# Fitting a nanobody to a recombinase-like domain

This site on a recombinase-like domain-containing protein from Alphaproteobacteria mixes greasy leucine and phenylalanine side chains with charged glutamates and arginines. A binder has to cover the nonpolar surface without crowding it or burying an unpaired charge.

Target: MSDIHSRLRNQSLGRPLTPEERALADALEAIFRTGTADFEELARALERDRVQRPSGAVGAWSAAVLEQELARINTSLDQAYAENGIGA

Starting nanobody: QVQLVESGGGLVQPGGSLRLSCVDSRSIDSAPFLNWYRQAPGKERELVAALLNDVFEYYADSVKGRFTISRDNAKNTVYLQMRDLKPEDTAVYYCNLQNVYSPGRGPWGQGTQVTVSS

In silico complex, binder last:
């Protein structure tokens, strides 16, 4: 079994990633492999690469937007965790 | 001024395990973006693992499957659990915390030395 599904994994999720969340994970993986771990630069690279926002919202990526998108995903994780008992 | 304190390093045999810790004694805000880097003698500092808002993990190919990044928000502590350690993992390990208000990699601590040798 390939580790492709674990390149960027959700450590806290009580559920599998959606296709849109996986696309974001794949994009972030590619950026991290260039050695970039700067939060603003991550957002700029997502915008440069025209990565779709997992929420489906329209608008350019920024550090604030990235934080918002991650918070939205994290809220869904917290709900799944409470229902399933899978810890963060 | 250095506000990050790494610990948990040491001398270990190949195949052994260590858990590194990182505490931010001066954290002003929650940090959604957590990183571990390492620097071996004569080499550039390299990204080893990243944790983005407890949602996504990244690991360099050389450590994938052996290292796990995590955090305990109640203790404001970040961990790097290292298993099946190899001589090539010998390095000084550094953590880094970022958020939207402090988005750069920021100041580096002194790091914690990991030495893998028989």
């Amino acid at each position: 079994m390939s580790d492709i599904h674990s390149r960027l994994r959700n450590q806290s999720l009580g559920r599998p990633l959606t296709p849109e969340e996986r696309a974001l994970a794949d994009a972030l993986e590619a950026i991290f492999r260039t050695g970039t771990a700067d939060f603003e630069e991550l957002a700029r690279a997502l915008e440069r690469d025209r990565v779709q926002r997992p929420s489906g919202a329209v608008g350019a990526w920024s550090a604030a937007v990235l934080e918002q998108e991650l918070a939205r995903i994290n809220t869904s994780l917290d709900q799944a965790y409470a229902e399933n008992g899978i810890g963060a | 001024q250095v506000q990050l304190v790494e610990s948990g390093g040491g001398l270990v045999q190949p195949g052994g395990s260590l858990r590194l810790s990182c505490v931010d004694s001066r954290s002003i805000d929650s940090a959604p973006f957590l990183n571990w880097y390492r620097q071996a003698p004569g080499k550039e500092r390299e990204l080893v693992a990243a944790l983005l808002n407890d949602v996504f993990e990244y690991y360099a190919d050389s450590v994938k499957g052996r290292f796990t990044i995590s955090r305990d928000n109640a203790k404001n502590t970040v961990y790097l659990q290292m298993r099946d350690l190899k001589p090539e993992d010998t390095a000084v390990y550094y953590c880094n915390l970022q958020n939207v208000y402090s988005p750069g990699r920021g100041p580096w601590g002194q790091g914690t030395q990991v030495t893998v040798s028989s």

All structures and effects on binding here come from computed predictions, not laboratory tests. Numbering runs sequentially along each chain, not by an antibody scheme. Each design changes the parent, the best nanobody so far, and is compared with it.

## Asn53→Gly

In the binder's CDR2 loop, Asn53 rests on target Leu70 and hydrogen-bonds to its backbone. On a first look, Asn53→Gly is predicted to help binding, and this design becomes the parent. Glycine only grazes target Leu70 and Asn74, so relief from crowding may outweigh the lost bond.

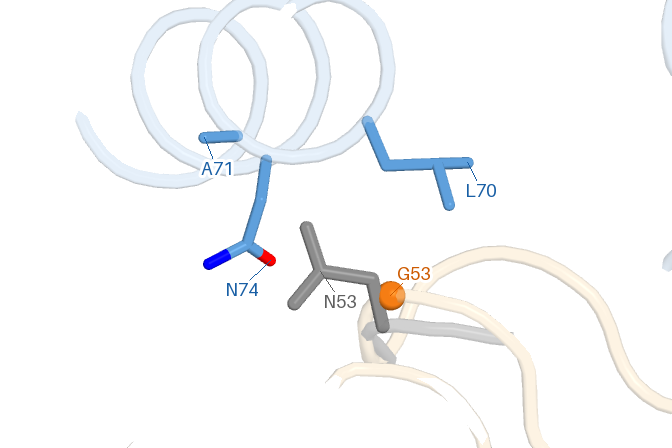
Asn53→Gly beside target Leu70, Ala71 and Asn74, with the old side chain gray, the new orange and target residues blue. Here and below, any dashes link polar atoms that lie close in one sampled model; the discussion ignores those that don't recur across predictions.

## Pro32→Leu/Leu52→Val/Val55→Ile

Pro32 in CDR1 touches target Phe39 and Glu67. In CDR2, Leu52 meets target Leu28, Phe39 and Leu70, while Val55 meets target Ile73, Asn74 and Leu77. When these changes enter the parent, predicted binding weakens sharply. The binder shifts, Val52 misses target Leu28 and Phe39, and binder Phe56 leaves target Leu24 and Leu70. Disturbed CDR2 packing is a plausible cause, though no change is isolated.

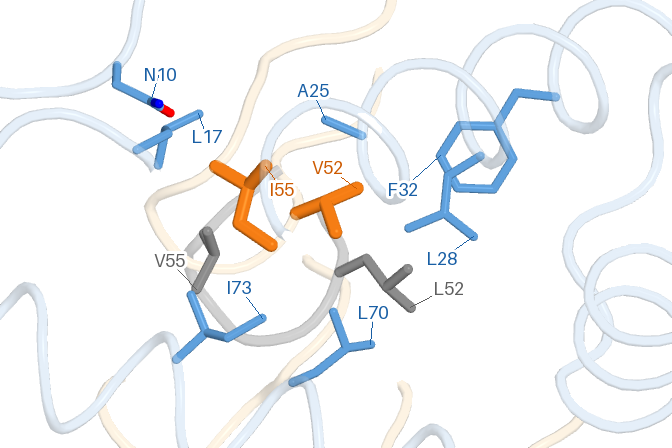
Leu52→Val and Val55→Ile near target Ala25, Leu28, Phe32, Leu70 and Ile73.

## Pro32→Leu

Here only Pro32 changes, against target Phe39 and Glu67. The variant's computed affinity is on par with the parent's, so the parent stays. Leucine keeps the same partners, which suggests the CDR2 changes drove the previous loss.

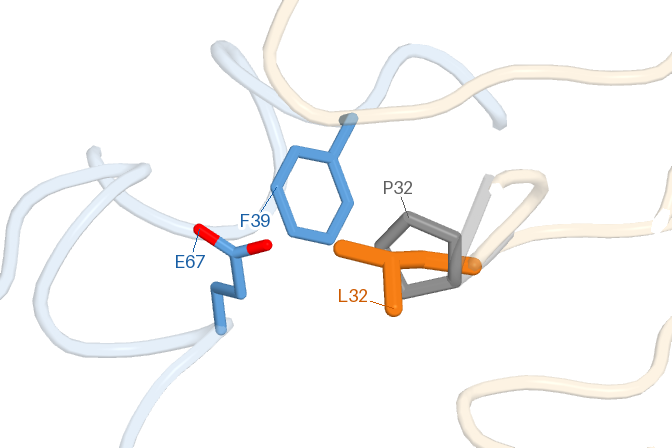
Pro32→Leu beside target Phe39 and Glu67.

## Phe33→Val/Glu57→Thr/Pro103→Val

Phe33 in CDR1 nestles among target Phe32, Ala37, Phe39 and Leu42. Glu57 in CDR2 touches target Arg9, and Pro103 in CDR3 lies on target Glu40 and shares a backbone hydrogen bond with Phe39. The prediction flags a possible affinity loss. Val33 reaches only target Phe39, Thr57 has no lasting partner, and Val103 lacks the backbone bond. Any of these could contribute.

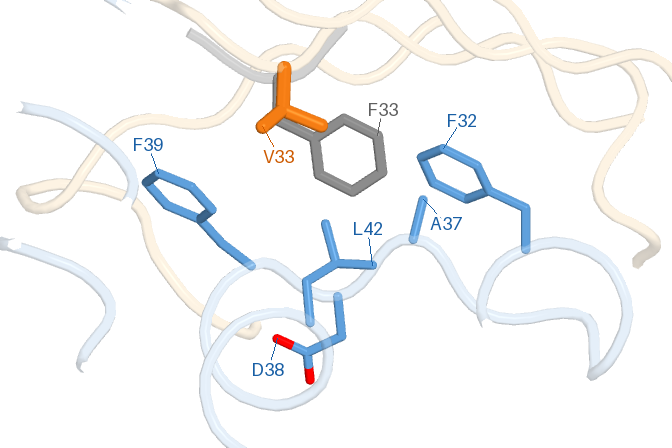
Phe33→Val among target Phe32, Ala37, Phe39 and Leu42.

## Leu52→Met

Leu52 bridges target Leu28, Phe39 and Leu70. Methionine here is predicted to hurt binding badly. No reliable bound arrangement emerges, so contacts offer no explanation, but leucine's branched shape may matter as much as its greasiness.

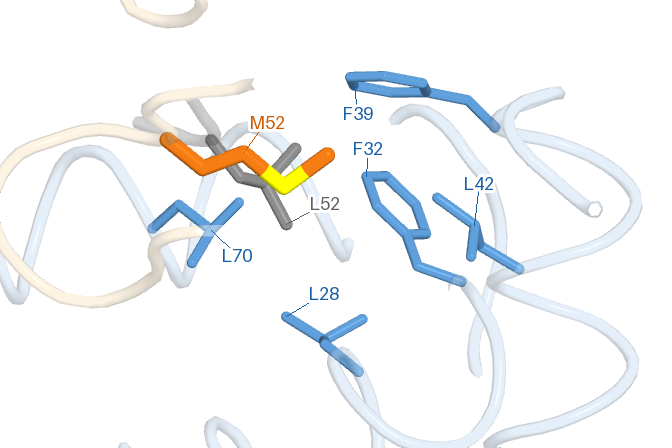
Leu52→Met near target Leu28, Phe39 and Leu70.

## Gly53→Asp

Gly53 skims target Leu70 and Asn74. With aspartate introduced, modelled binding is greatly weakened. The binder's placement becomes uncertain. Forcing a charged side chain against a nonpolar helix surface is probably costly.

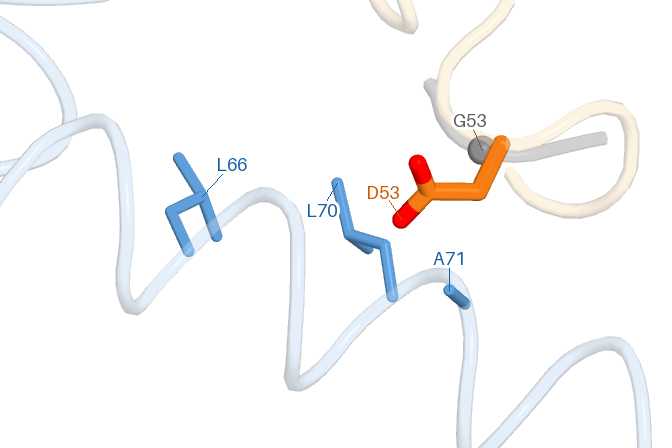
Gly53→Asp overlaid on the parent's pose, near target Leu66, Leu70 and Ala71.

## Pro32→Leu/Gly53→Ala/Tyr58→Phe

Pro32 contacts target Phe39 and Glu67, Gly53 lies by target Leu70, and Tyr58 in CDR2 covers target Glu29 and Phe32. In silico, affinity declines relative to the parent. The binder moves and Leu32 loses steady contact, while Ala53 meets target Leu70 and Phe58 keeps tyrosine's partners. Even a methyl group at 53 may crowd the helix, but the missing hydroxyl at 58 could also matter.

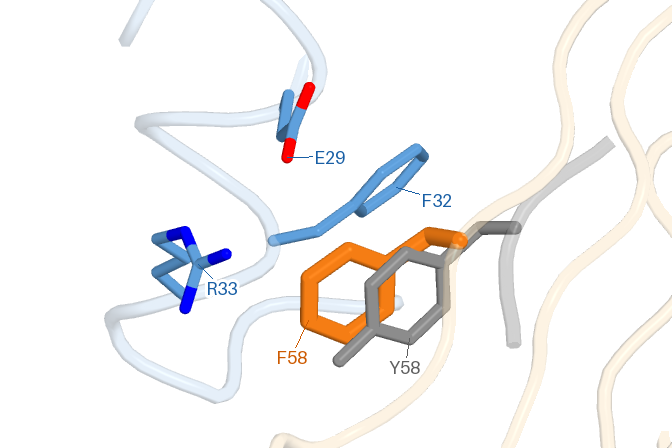
Tyr58→Phe against target Glu29, Phe32 and Arg33.

## Val55→Leu

Val55 sits against target Ile73, Asn74 and Leu77. This change is flagged for a large predicted affinity loss. Leucine relocates to target Leu17, Leu24, Ala25 and Leu70, while binder Phe56 loses Leu24 and Leu70. The larger side chain apparently takes its neighbor's place.

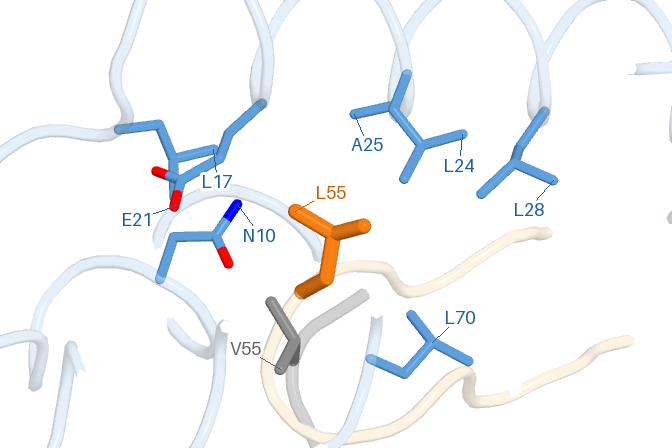
Val55→Leu near target Leu17, Leu24, Ala25 and Leu70.

## Phe33→Leu

Phe33 occupies the patch formed by target Phe32, Ala37, Phe39 and Leu42. Leucine is expected to help binding, and this design becomes the parent. Leu33 retains all but Ala37, whose backbone now hydrogen-bonds to binder Asn35. A trimmer side chain may fill the patch while letting the target loop settle closer.

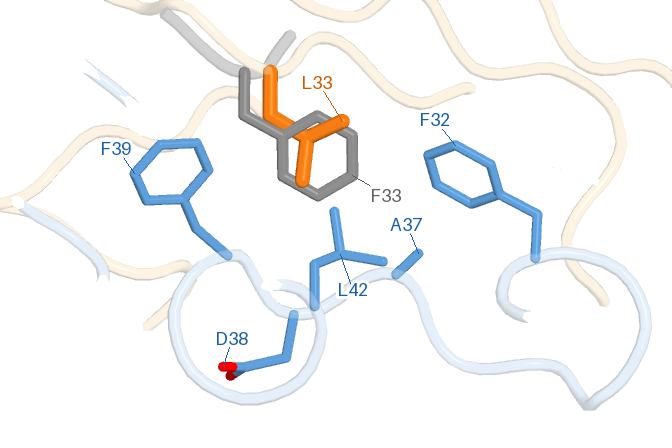
Phe33→Leu among target Phe32, Ala37, Phe39 and Leu42.

## Val100→Pro

Val100 in CDR3 touches target Ala63, Ala64 and Glu67. When proline replaces it, predicted binding is essentially unchanged, and the change is set aside. Pro100 picks up target Phe39 and binder Tyr101 hydrogen-bonds to target Glu67, but other CDR3 contacts with target Phe39 and Glu40 disappear. Gains and losses may cancel.

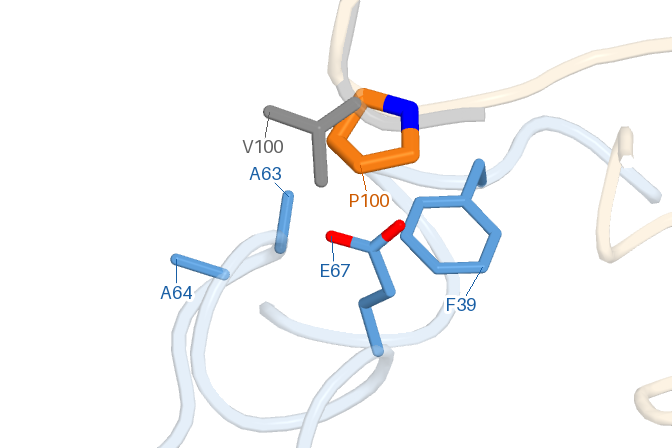
Val100→Pro near target Phe39, Ala63, Ala64 and Glu67.

## Glu57→Thr

In this parent, Glu57 merely brushes target Glu29. The threonine variant's computed affinity roughly matches the parent's, so the parent stays. Thr57 is just as loosely engaged, near target Gln11, suggesting a peripheral position.

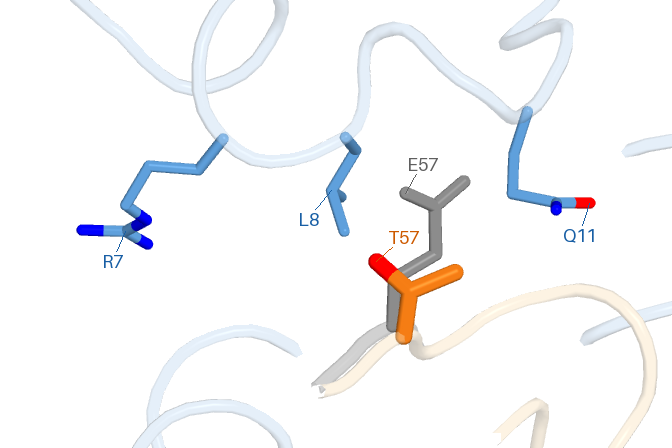
Glu57→Thr near target Arg7, Leu8 and Gln11.

## Tyr101→Arg

Tyr101 in CDR3 has no consistent target partner. The prediction points to little effect on affinity, and the parent is kept. Arginine finds no partner either, so its charge probably goes unused.

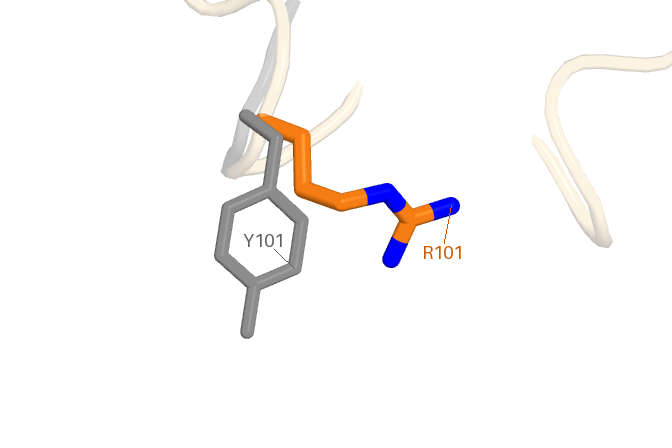
Tyr101→Arg, with no target residue close enough to draw.

## Leu33→Trp

Leu33 fits against target Phe32, Phe39 and Leu42. Tryptophan is predicted to hurt binding severely. It adds target Ala37 and Asp38, but binder Asn35 and Leu47 both lose their hold on Ala37. The bulky ring likely displaces that loop, showing that extra contact need not mean a better fit.

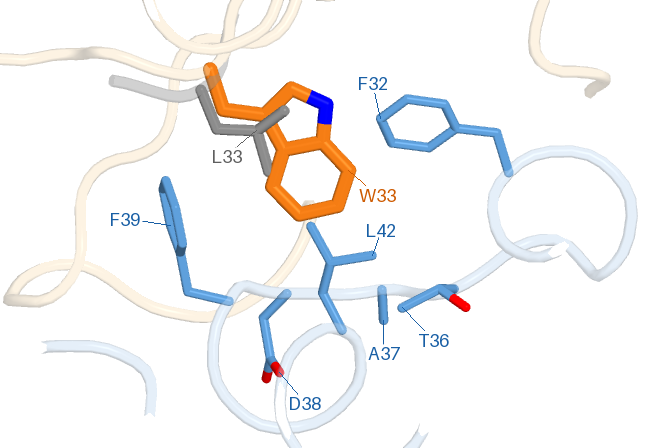
Leu33→Trp among target Phe32, Ala37, Asp38, Phe39 and Leu42.

## Gly53→Leu

Gly53 makes only glancing contact with target Leu70 and Asn74. Once leucine is introduced, modelled binding is far weaker. Leu53 presses on both, while binder Leu33 loses target Leu42 and binder Leu52 loses target Phe39. The side chain seems to act as a wedge.

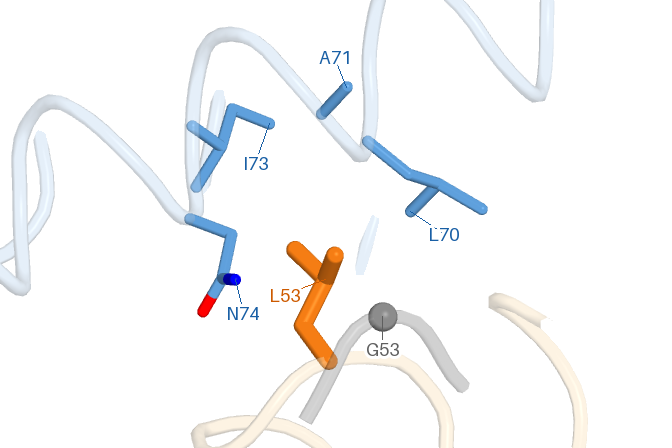
Gly53→Leu against target Leu70, Ala71, Ile73 and Asn74.

## Gly53→Arg/Asp54→Pro/Phe56→Glu

In CDR2, Gly53 and Asp54 graze target Asn74, while Phe56 lies among target Leu24, Ala25, Leu28, Leu70 and Ile73. Computed affinity falls below the parent's. The binder repositions, with Arg53 forming a salt bridge to target Asp78 and Pro54 touching target Leu17, Ile73 and Leu77. Glu56, however, sits near the like charge of target Glu29. Repulsion and lost aromatic packing may outweigh the gains, though the changes cannot be separated.

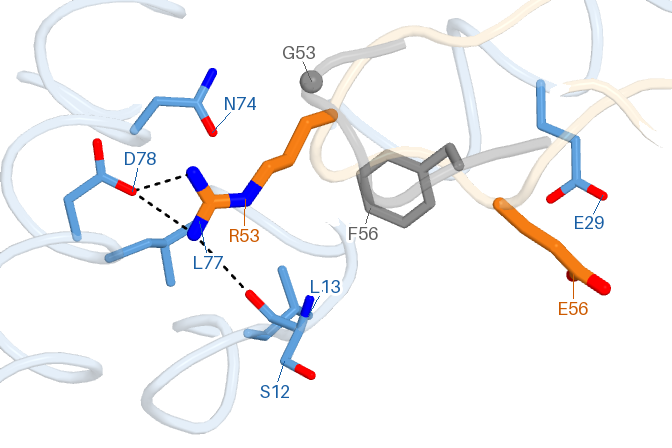
Gly53→Arg and Phe56→Glu near target Glu29, Asn74 and Asp78, with the parent overlaid on the new pose.

## Val55→Thr/Glu57→Tyr/Tyr58→Trp

Val55 lightly touches target Leu17, Ile73, Asn74 and Leu77, Glu57 brushes target Glu29, and Tyr58 covers target Glu29, Phe32 and Arg33. The prediction flags a steep affinity loss. Without a dependable bound structure, contacts cannot say which change is responsible.

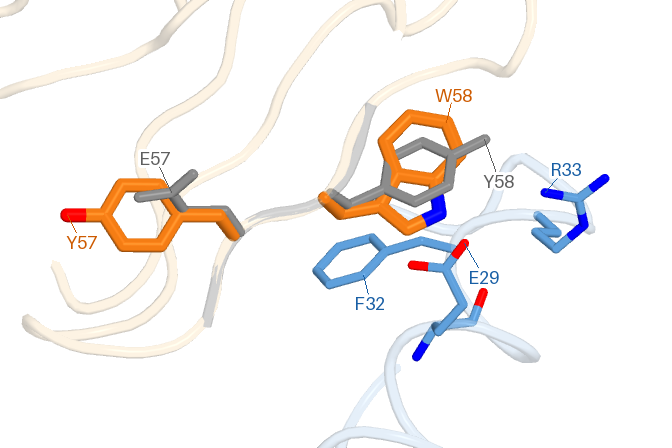
Glu57→Tyr and Tyr58→Trp overlaid on the parent's pose, near target Glu29, Phe32 and Arg33.

## Pro32→Leu/Val100→Pro/Tyr101→Arg

Pro32 touches target Phe39, Val100 meets target Ala63, Ala64 and Glu67, and Tyr101 is unengaged. Together these changes are predicted to help binding, and all are kept. Leu32 and Pro100 both lie against target Phe39 and Glu67, and Arg101 forms a salt bridge with Glu67. Each was neutral alone (Pro32→Leu in an earlier parent), so they may cooperate, perhaps with proline turning the loop so that arginine reaches the glutamate.

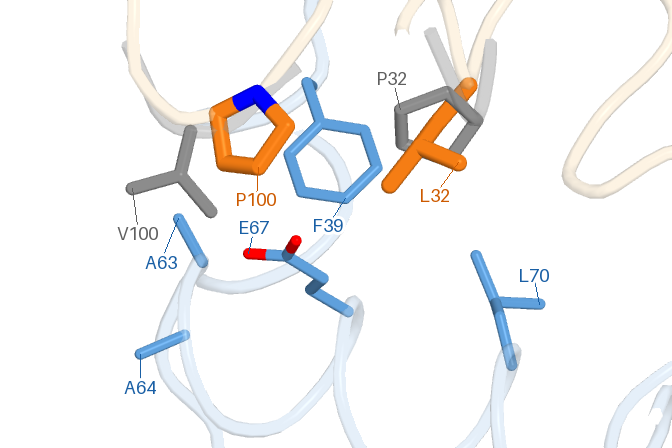
Pro32→Leu and Val100→Pro near target Phe39, Ala63, Glu67 and Leu70.

## The resulting nanobody

The best design carries Pro32→Leu/Phe33→Leu/Asn53→Gly/Val100→Pro/Tyr101→Arg. Its interface is confidently modelled, and it is predicted to bind far better than the starting nanobody.

Final sequence: QVQLVESGGGLVQPGGSLRLSCVDSRSIDSALLLNWYRQAPGKERELVAALLGDVFEYYADSVKGRFTISRDNAKNTVYLQMRDLKPEDTAVYYCNLQNPRSPGRGPWGQGTQVTVSS

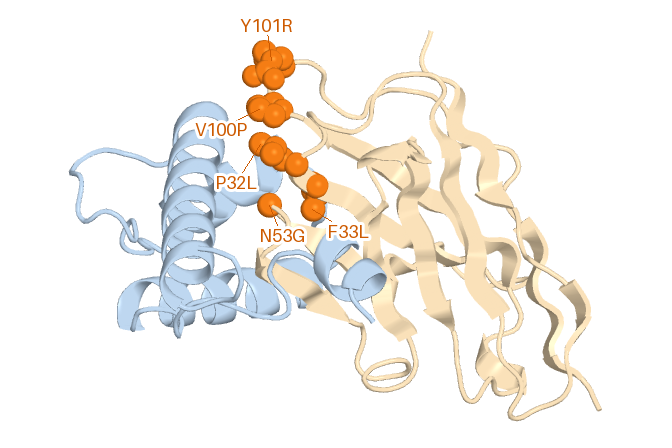
The final complex, with the target pale blue, the binder pale orange and side chains that differ from the start as orange spheres.

## What this target wants

The predictions favor a closely fitted nonpolar core. Binder position 33 prefers leucine against target Phe32, Phe39 and Leu42. Leu52 spans target Leu28, Phe39 and Leu70, and Phe56 covers the patch around target Leu24 and Ile73. Position 53 does best as glycine, and 55 as a compact valine.

Around that core, the favored design keeps Tyr58 over target Phe32, and hydrogen bonds from binder Asn35 and Gln98 to the backbone of the target's Ala37 loop. Salt bridges join binder Asp54, Asp61, Lys64 and Arg101 to target Arg9, Arg33, Glu29 and Glu67, respectively. Arg101 is favored in company with Leu32 and Pro100.

The predictions argue against tryptophan at 33, methionine at 52, a side chain at 53 and leucine at 55, and less firmly against valine at 33 or 52 and a negative charge at 56.